Student: The target is a bacterial glutathione peroxidase, with this sequence: MMSIYQFSVMDSQANPVSLSQYQGKVLLIVNTATGCGFTPQYEQLEQLYQTFHQQGFDILDFPCNQFGNQAPESNAEIQSFCQLNYHTSFTTFAKIDVNGPHASPLFEYLKKAKGGLLIKDIKWNFTKFLINQQGEVVKRYAPTTTPLAIKKEIQQLLANKKIT

The starting minibinder is: MSERRELTNEELKEIEDEIKDKYGVKVNVDEEYDDGENEADPYLVGITIIAEKPDLDEDEVREIVKKVMKKYGVSVKKVTIAYHPPVVQ

Predicted structure:
């Protein structure tokens, strides 16, 4: 079965990062934009991170400029914005495309792995994917679903420690 | 005997296009999947309209969504309209 661990992504300094380092963790993968009206969601993402990180949870933040050109800054500026304005502790990666011919292979996989019978393009900033401890997509959440609305599902995955 | 089904990208785009034709603004339309608590309703589909500016008539937008969904035989339980104006720096 295919998982996210086959992919590598670029961190904010353009160094490759293998997602296999996240084996055994519950992950929330989110495409974001610093200029979006949904940026208050960064606060709730940080709350989830602080609540669950020590229990094996991580958030992977992927800035994206495809929706309204709302993330035009450099990767360094984006990281500084998140740290200074929302005090985020989770990792912000290099900016990517999520749709179209240059879409990140990770997001092409995410779009195909969960969405029932049909592949669904990313619709806006702050679309979220919940990943279990085996690197499998559990659920996709619309941009309007707040991070805290996902809290119980994260708790359930973390409580089920059958993964060895 | 109605079948539960997902909406296609083309069906979602029809909603986007009708709103653009009426208001001249681009919106994005996404689905919410809900395992409804009422098993007598064969389709529980949440529709989210993602708009940049609050210059839409929300009642009329809801009617557009319901009209298109009815055309495809899908019941709409709720329509959420969310506004995301750019953050001014």
């Amino acid at each position: 079965m295919m998982s996210i661990y086959q992919f590598s992504v670029m961190d904010s300094q353009a160094n490759p990062v293998s997602l296999s380092q996240y084996q055994g963790k519950v992950l929330l993968i989110v495409n974001t934009a610093t200029g979006c009206g949904f940026t208050p969601q960064y606060e709730q993402l940080e709350q989830l991170y602080q609540t669950f990180h020590q229990q094996g949870f991580d958030i992977l933040d992927f800035p994206c400029n495809q929706f309204g050109n709302q993330a035009p800054e450099s990767n360094a500026e984006i990281q500084s914005f998140c740290q200074l304005n929302y005090h985020t502790s989770f990792t912000t990666f290099a900016k990517i495309d999520v749709n179209g011919p240059h879409a990140s292979p990770l997001f092409e996989y995410l779009k195909k792995a969960k969405g029932g019978l049909l592949i669904k393009d990313i619709k806006w900033n702050f679309t979220k994917f919940l990943i279990n401890q085996q690197g499998e997509v559990v659920k996709r959440y619309a941009p309007t679903t707040t991070p805290l609305a996902i809290k119980k599902e994260i708790q359930q995955l973390l409580a089920n420690k059958k993964i060895t | 005997m109605s079948e539960r089904r997902e909406l296609t990208n083309e069906e979602l785009k029809e909603i986007e296009d009708e709103i653009k034709d009426k208001y001249g603004v681009k919106v994005n339309v996404d689905e919410e999947y809900d395992d409804g608590e009422n098993e007598a309703d064969p389709y529980l589909v949440g529709i989210t309209i993602i708009a940049e500016k609050p210059d839409l008539d929300e009642d009329e937008v809801r009617e557009i969504v319901k009209k298109v969904m009815k055309k495809y035989g899908v019941s709409v339980k709720k329509v959420t309209i969310a506004y995301h104006p750019p953050v001014v720096q």

Tutor: All structures here are computed, and every effect on binding comes from calculation rather than experiment.

Student: Does Y33N in the binder weaken or strengthen its association with the target?

Tutor: It is predicted to strengthen it, making this mutant the running best. In its loop, Y33 hydrogen-bonds to target K120. The smaller N33 instead rests against target K139 and hydrogen-bonds to the backbone of R140. Binder D30 also gains contact with target P143, while binder P85 and V87 lose backbone hydrogen bonds to target G37 and G35. The short amide may suit a closer approach to the target's strand.

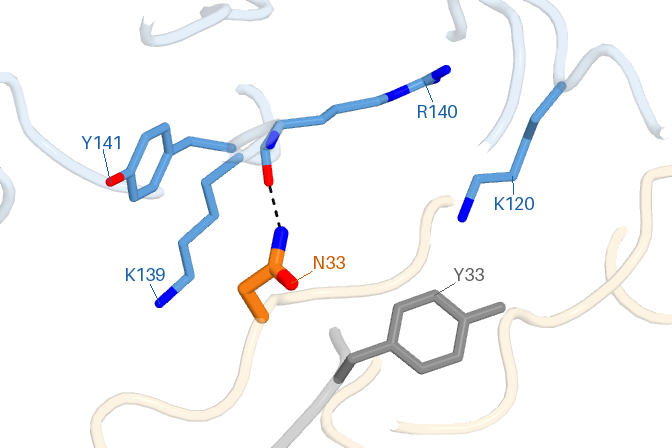
Y33N near target K120, K139 and R140, with the old side chain gray, the new one orange and target residues blue. Throughout, dashed lines are the polar contacts of just the one model drawn; the text follows the consensus of the predictions, so the two can differ.

Student: After D30E with I50W, does the binder attach better than before?

Tutor: No, it is predicted to attach far less well. Binder D30, on the first strand, has a salt bridge to target R140, and I50, on the second, lies against target F38 and W124. The mutant has no reliable pose. Extra bulk may crowd the interface, but either replacement could be responsible.

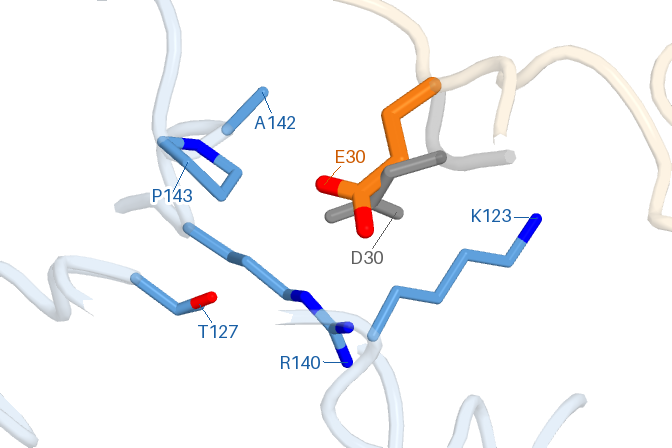
D30E with target K123, R140, A142 and P143.

Student: Does L12W with N33W compromise recognition of the target?

Tutor: Yes, severely, in the prediction. Binder L12, on the first helix, only grazes target K120 and K123, while N33 holds the backbone of target R140. With two tryptophans, no dependable complex emerges. Losing that hydrogen bond or disturbing the helix could each contribute.

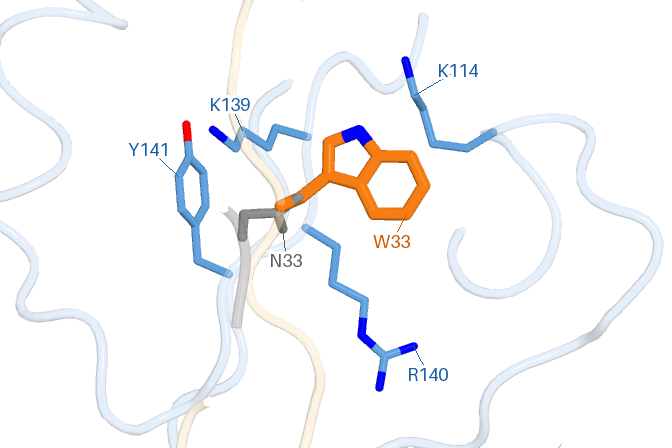
N33W beside target K139, R140 and Y141.

Student: Does H84D confer improved recognition?

Tutor: Yes, predicted recognition improves, and the replacement joins the running best. On the binder's third strand, H84 hydrogen-bonds to the backbone of target G37 and touches W124. D84 keeps both contacts and adds hydrogen bonds to target Q70 and W124. Binder P85 and V87 also gain contacts with the target loop around Q70. A compact carboxylate seems well suited to this cluster of hydrogen-bond donors.

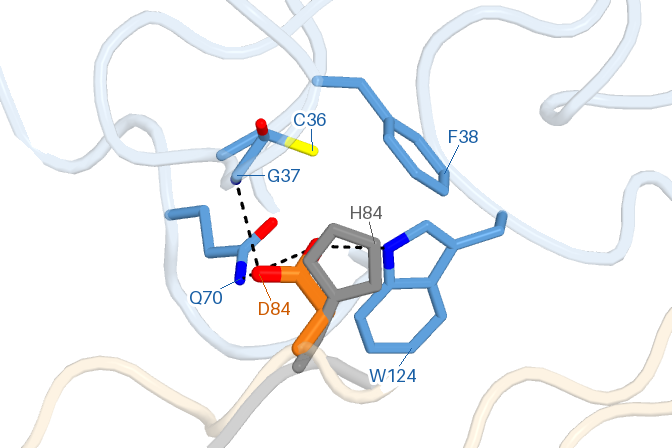
H84D among target G37, F38, Q70 and W124.

Student: Does I50F reduce binding?

Tutor: Yes, it reduces computed binding. Binder I50 touches both target F38 and W124, whereas F50 touches only W124. New hydrogen bonds form elsewhere, but binder D30 loses its salt bridge to target R140. Branched isoleucine probably fits these two rings better than a larger, flat side chain does.

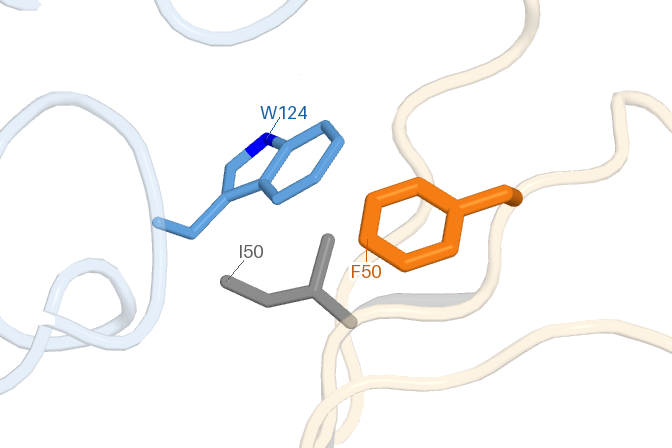
I50F beside target W124, with the old binder laid onto the new pose.

Student: Is the association weaker or stronger with E37I and I50K?

Tutor: It is predicted to be far weaker, with no trustworthy pose. Binder E37, in a loop, gives up a salt bridge to target K152, and K50 brings a charge to where isoleucine meets target F38 and W124. Burying that charge would be costly, though the two effects are not separated.

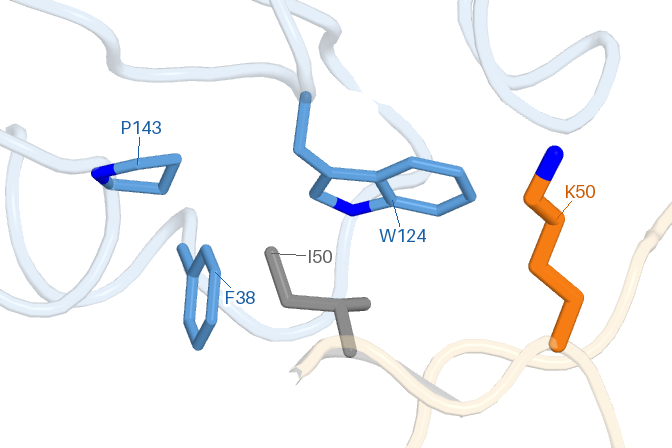
I50K near target F38, W124 and P143, with the mutant laid onto the earlier pose.

Student: Does the binder attach better with I50K and T80R?

Tutor: No, modelled attachment is much poorer, again without a clear pose. Binder T80, on the third strand, lies against target T144, and arginine is much longer. Since both pairs include I50K, I suspect the lysine, but it never appears alone.

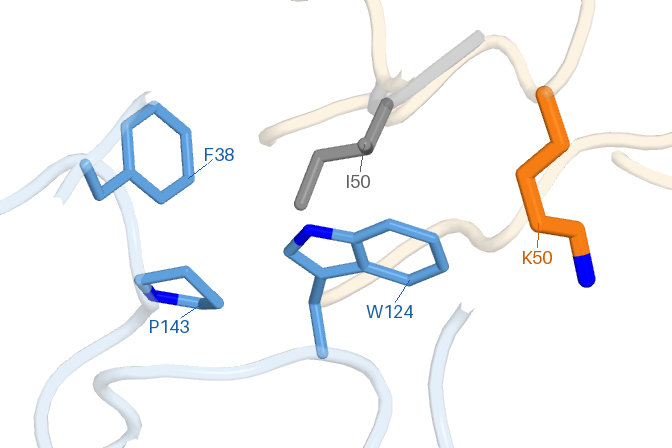
I50K from this pair, laid onto the earlier pose beside target F38, W124 and P143.

Student: Does E31I compromise recognition?

Tutor: No, predicted recognition is about the same, so the running best stands. Binder E31, on the first strand, forms a salt bridge with target K120, which I31 merely brushes. Binder D30 now pairs with that lysine, which may compensate.

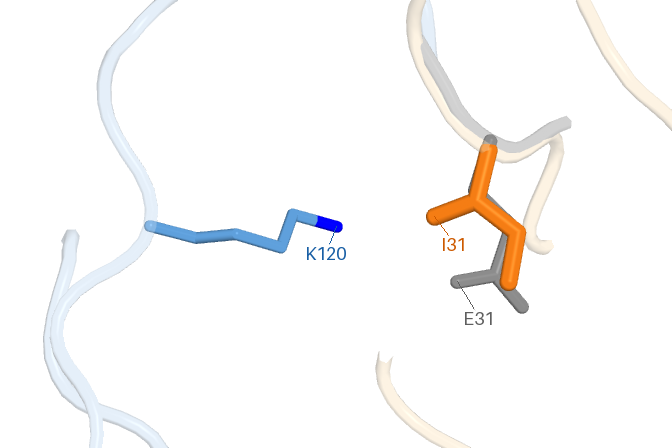
E31I beside target K120.

Student: Does E6A improve recognition?

Tutor: No, it is essentially unaffected in the model, and the replacement is not kept. Binder E6, in the opening loop, hardly reaches target K120, and A6 makes no lasting contact. There seems little to lose in this pose.

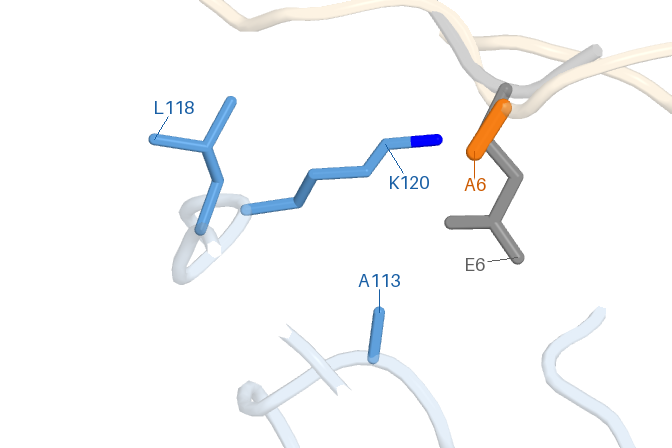
E6A near target A113, L118 and K120.

Student: Do L12N and E16S together reduce binding?

Tutor: Yes, predicted binding falls sharply. Both sit on the binder's first helix. N12, like the leucine, makes only glancing contact, but S16 loses the salt bridge from E16 to target K123. That loss is a plausible cause, although a polar residue at 12 might also unsettle the binder's fold.

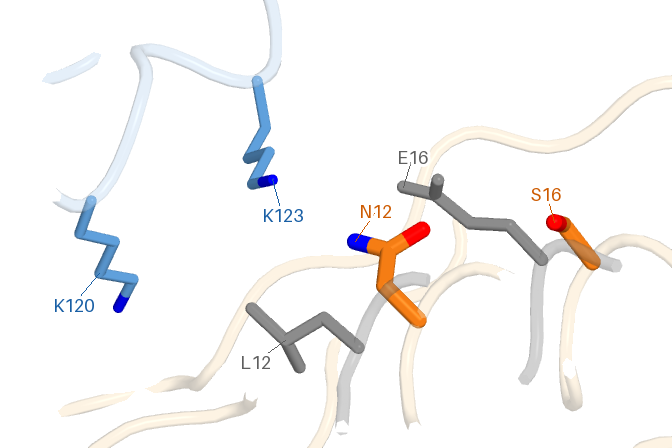
L12N and E16S with target K120 and K123.

Student: Do K77R and V87S weaken or strengthen the association?

Tutor: They strengthen it in the prediction, and both enter the running best. Binder position 77, in a loop, has no steady target contact with either residue. In the binder's tail, S87 keeps the backbone hydrogen bond to target G68 but drops the valine's packing against N69 and Q70. These contacts do not explain the gain, and neither replacement can be credited alone.

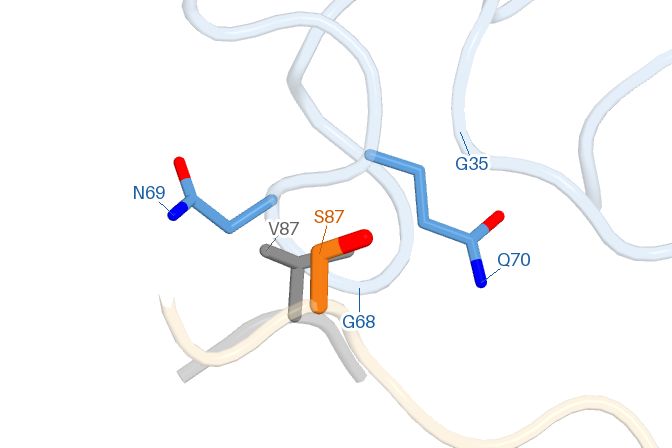
V87S near target G68, N69 and Q70.

Student: After D30A with T48Q, does the binder attach better?

Tutor: Yes, it is expected to, and this mutant becomes the running best. Binder A30 still touches target K123 but gives up the salt bridge to R140 and contact with A142 and P143. On the second strand, T48 reaches only target T144, whereas Q48 also touches A142 and hydrogen-bonds to T145 and the T144 backbone. Elsewhere, binder E6 gains a salt bridge to target K120, and binder E32 a hydrogen bond to the backbone of target A142. The longer amide may suit this polar loop, with alanine making room, but the gain belongs to the pair.

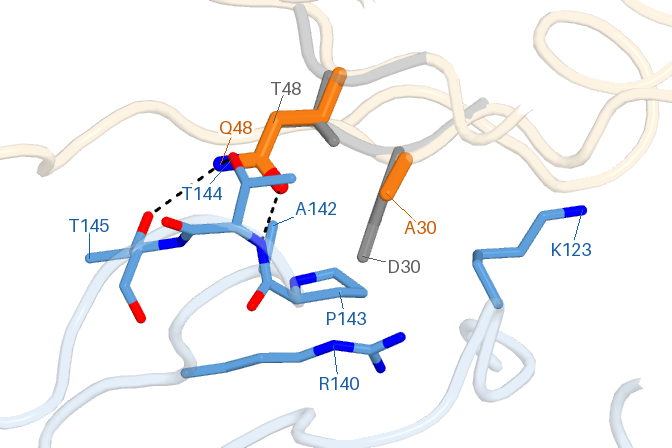
T48Q and D30A with target K123, R140, A142, T144 and T145.

Student: Does E6Q with E16D compromise recognition?

Tutor: Yes, predicted recognition suffers badly, and no convincing pose remains. Binder E6 now lies against target K114 and L118 and pairs with K120, so removing its charge may matter more than before. D16 keeps its charge but may be too short to reach target K123.

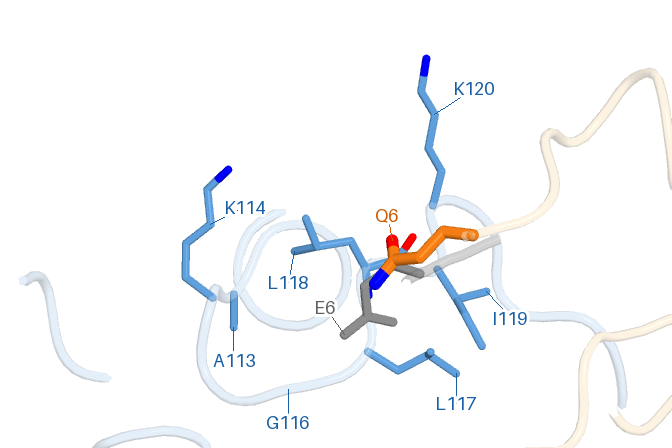
E6Q near target K114, L118 and K120.

Student: Does E16K improve recognition?

Tutor: No, it worsens greatly in the prediction, leaving no reliable pose. Binder E16 pairs with target K123, and lysine would turn that attraction into repulsion. This single replacement shows that the position matters, and it fits the results for the pairs containing serine or aspartate there.

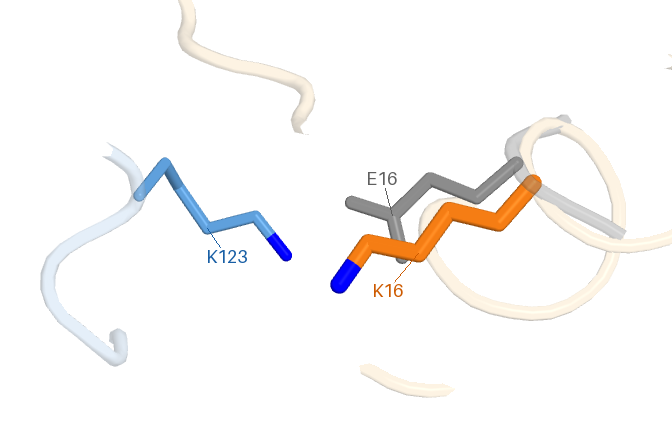
E16K beside target K123, with the mutant laid onto the earlier pose.

Student: Does A30M with A82G reduce binding?

Tutor: Yes, computed binding drops steeply. Binder M30 adds contact with target P143, but G82, on the third strand, loses the alanine's contact with target F38. Hydrogen bonds from binder N9 to target D121 and from binder E32 to target A142 also disappear. Glycine may loosen the strand, or methionine may shift the pose.

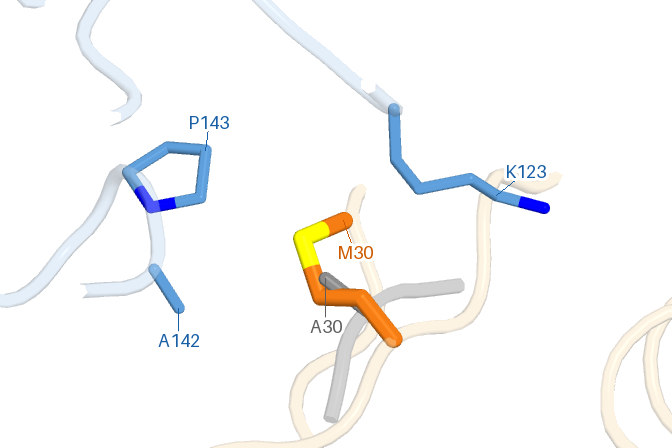
A30M with target K123, A142 and P143.

Student: Do L7M and A82R weaken or strengthen the association?

Tutor: They are predicted to weaken it. In the binder's opening loop, M7 skims target L118 and K120 just as leucine does. R82 keeps contact with target F38 and reaches T144, and binder D34 moves away from the like charge of target E153. Those contacts do not account for the decline, though a large charged residue may sit poorly beside F38.

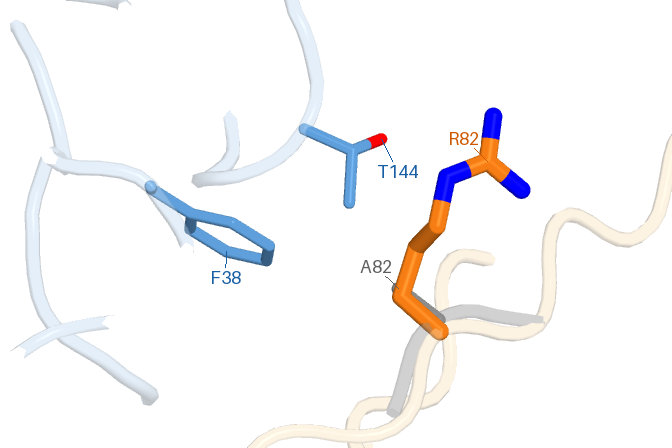
A82R with target F38 and T144.

Student: Which design is best overall?

Tutor: The one carrying D30A, Y33N, T48Q, K77R, H84D and V87S. It has a confidently modelled interface and is predicted to bind far better than the start: MSERRELTNEELKEIEDEIKDKYGVKVNVAEENDDGENEADPYLVGIQIIAEKPDLDEDEVREIVKKVMKKYGVSVRKVTIAYDPPSVQ

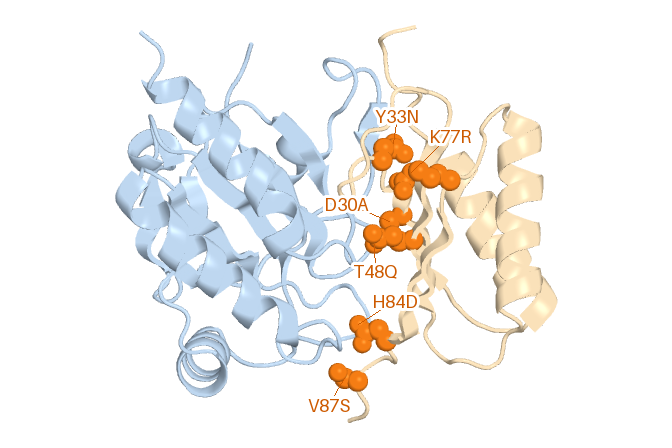
The final complex, with the target pale blue, the binder pale orange and side chains that differ from the start as orange spheres.

Student: What does this target want from a binder?

Tutor: The predictions favor modest hydrophobic side chains against target F38 and W124: isoleucine at binder position 50 and, less certainly, alanine at 82. They favor glutamate at 16 for target K123, and an acid near target K120, supplied here by binder E6 and E31.

Around these, they favor polar side chains of suitable reach: aspartate at binder position 84 for target G37, Q70 and W124, asparagine over tyrosine at 33, and glutamine at 48 for target T144 and T145, alongside alanine at 30.

They disfavor lysine at 16 and phenylalanine at 50. On the weaker evidence of paired replacements, they also disfavor lysine or tryptophan at 50, long side chains at 30, and glycine or arginine at 82.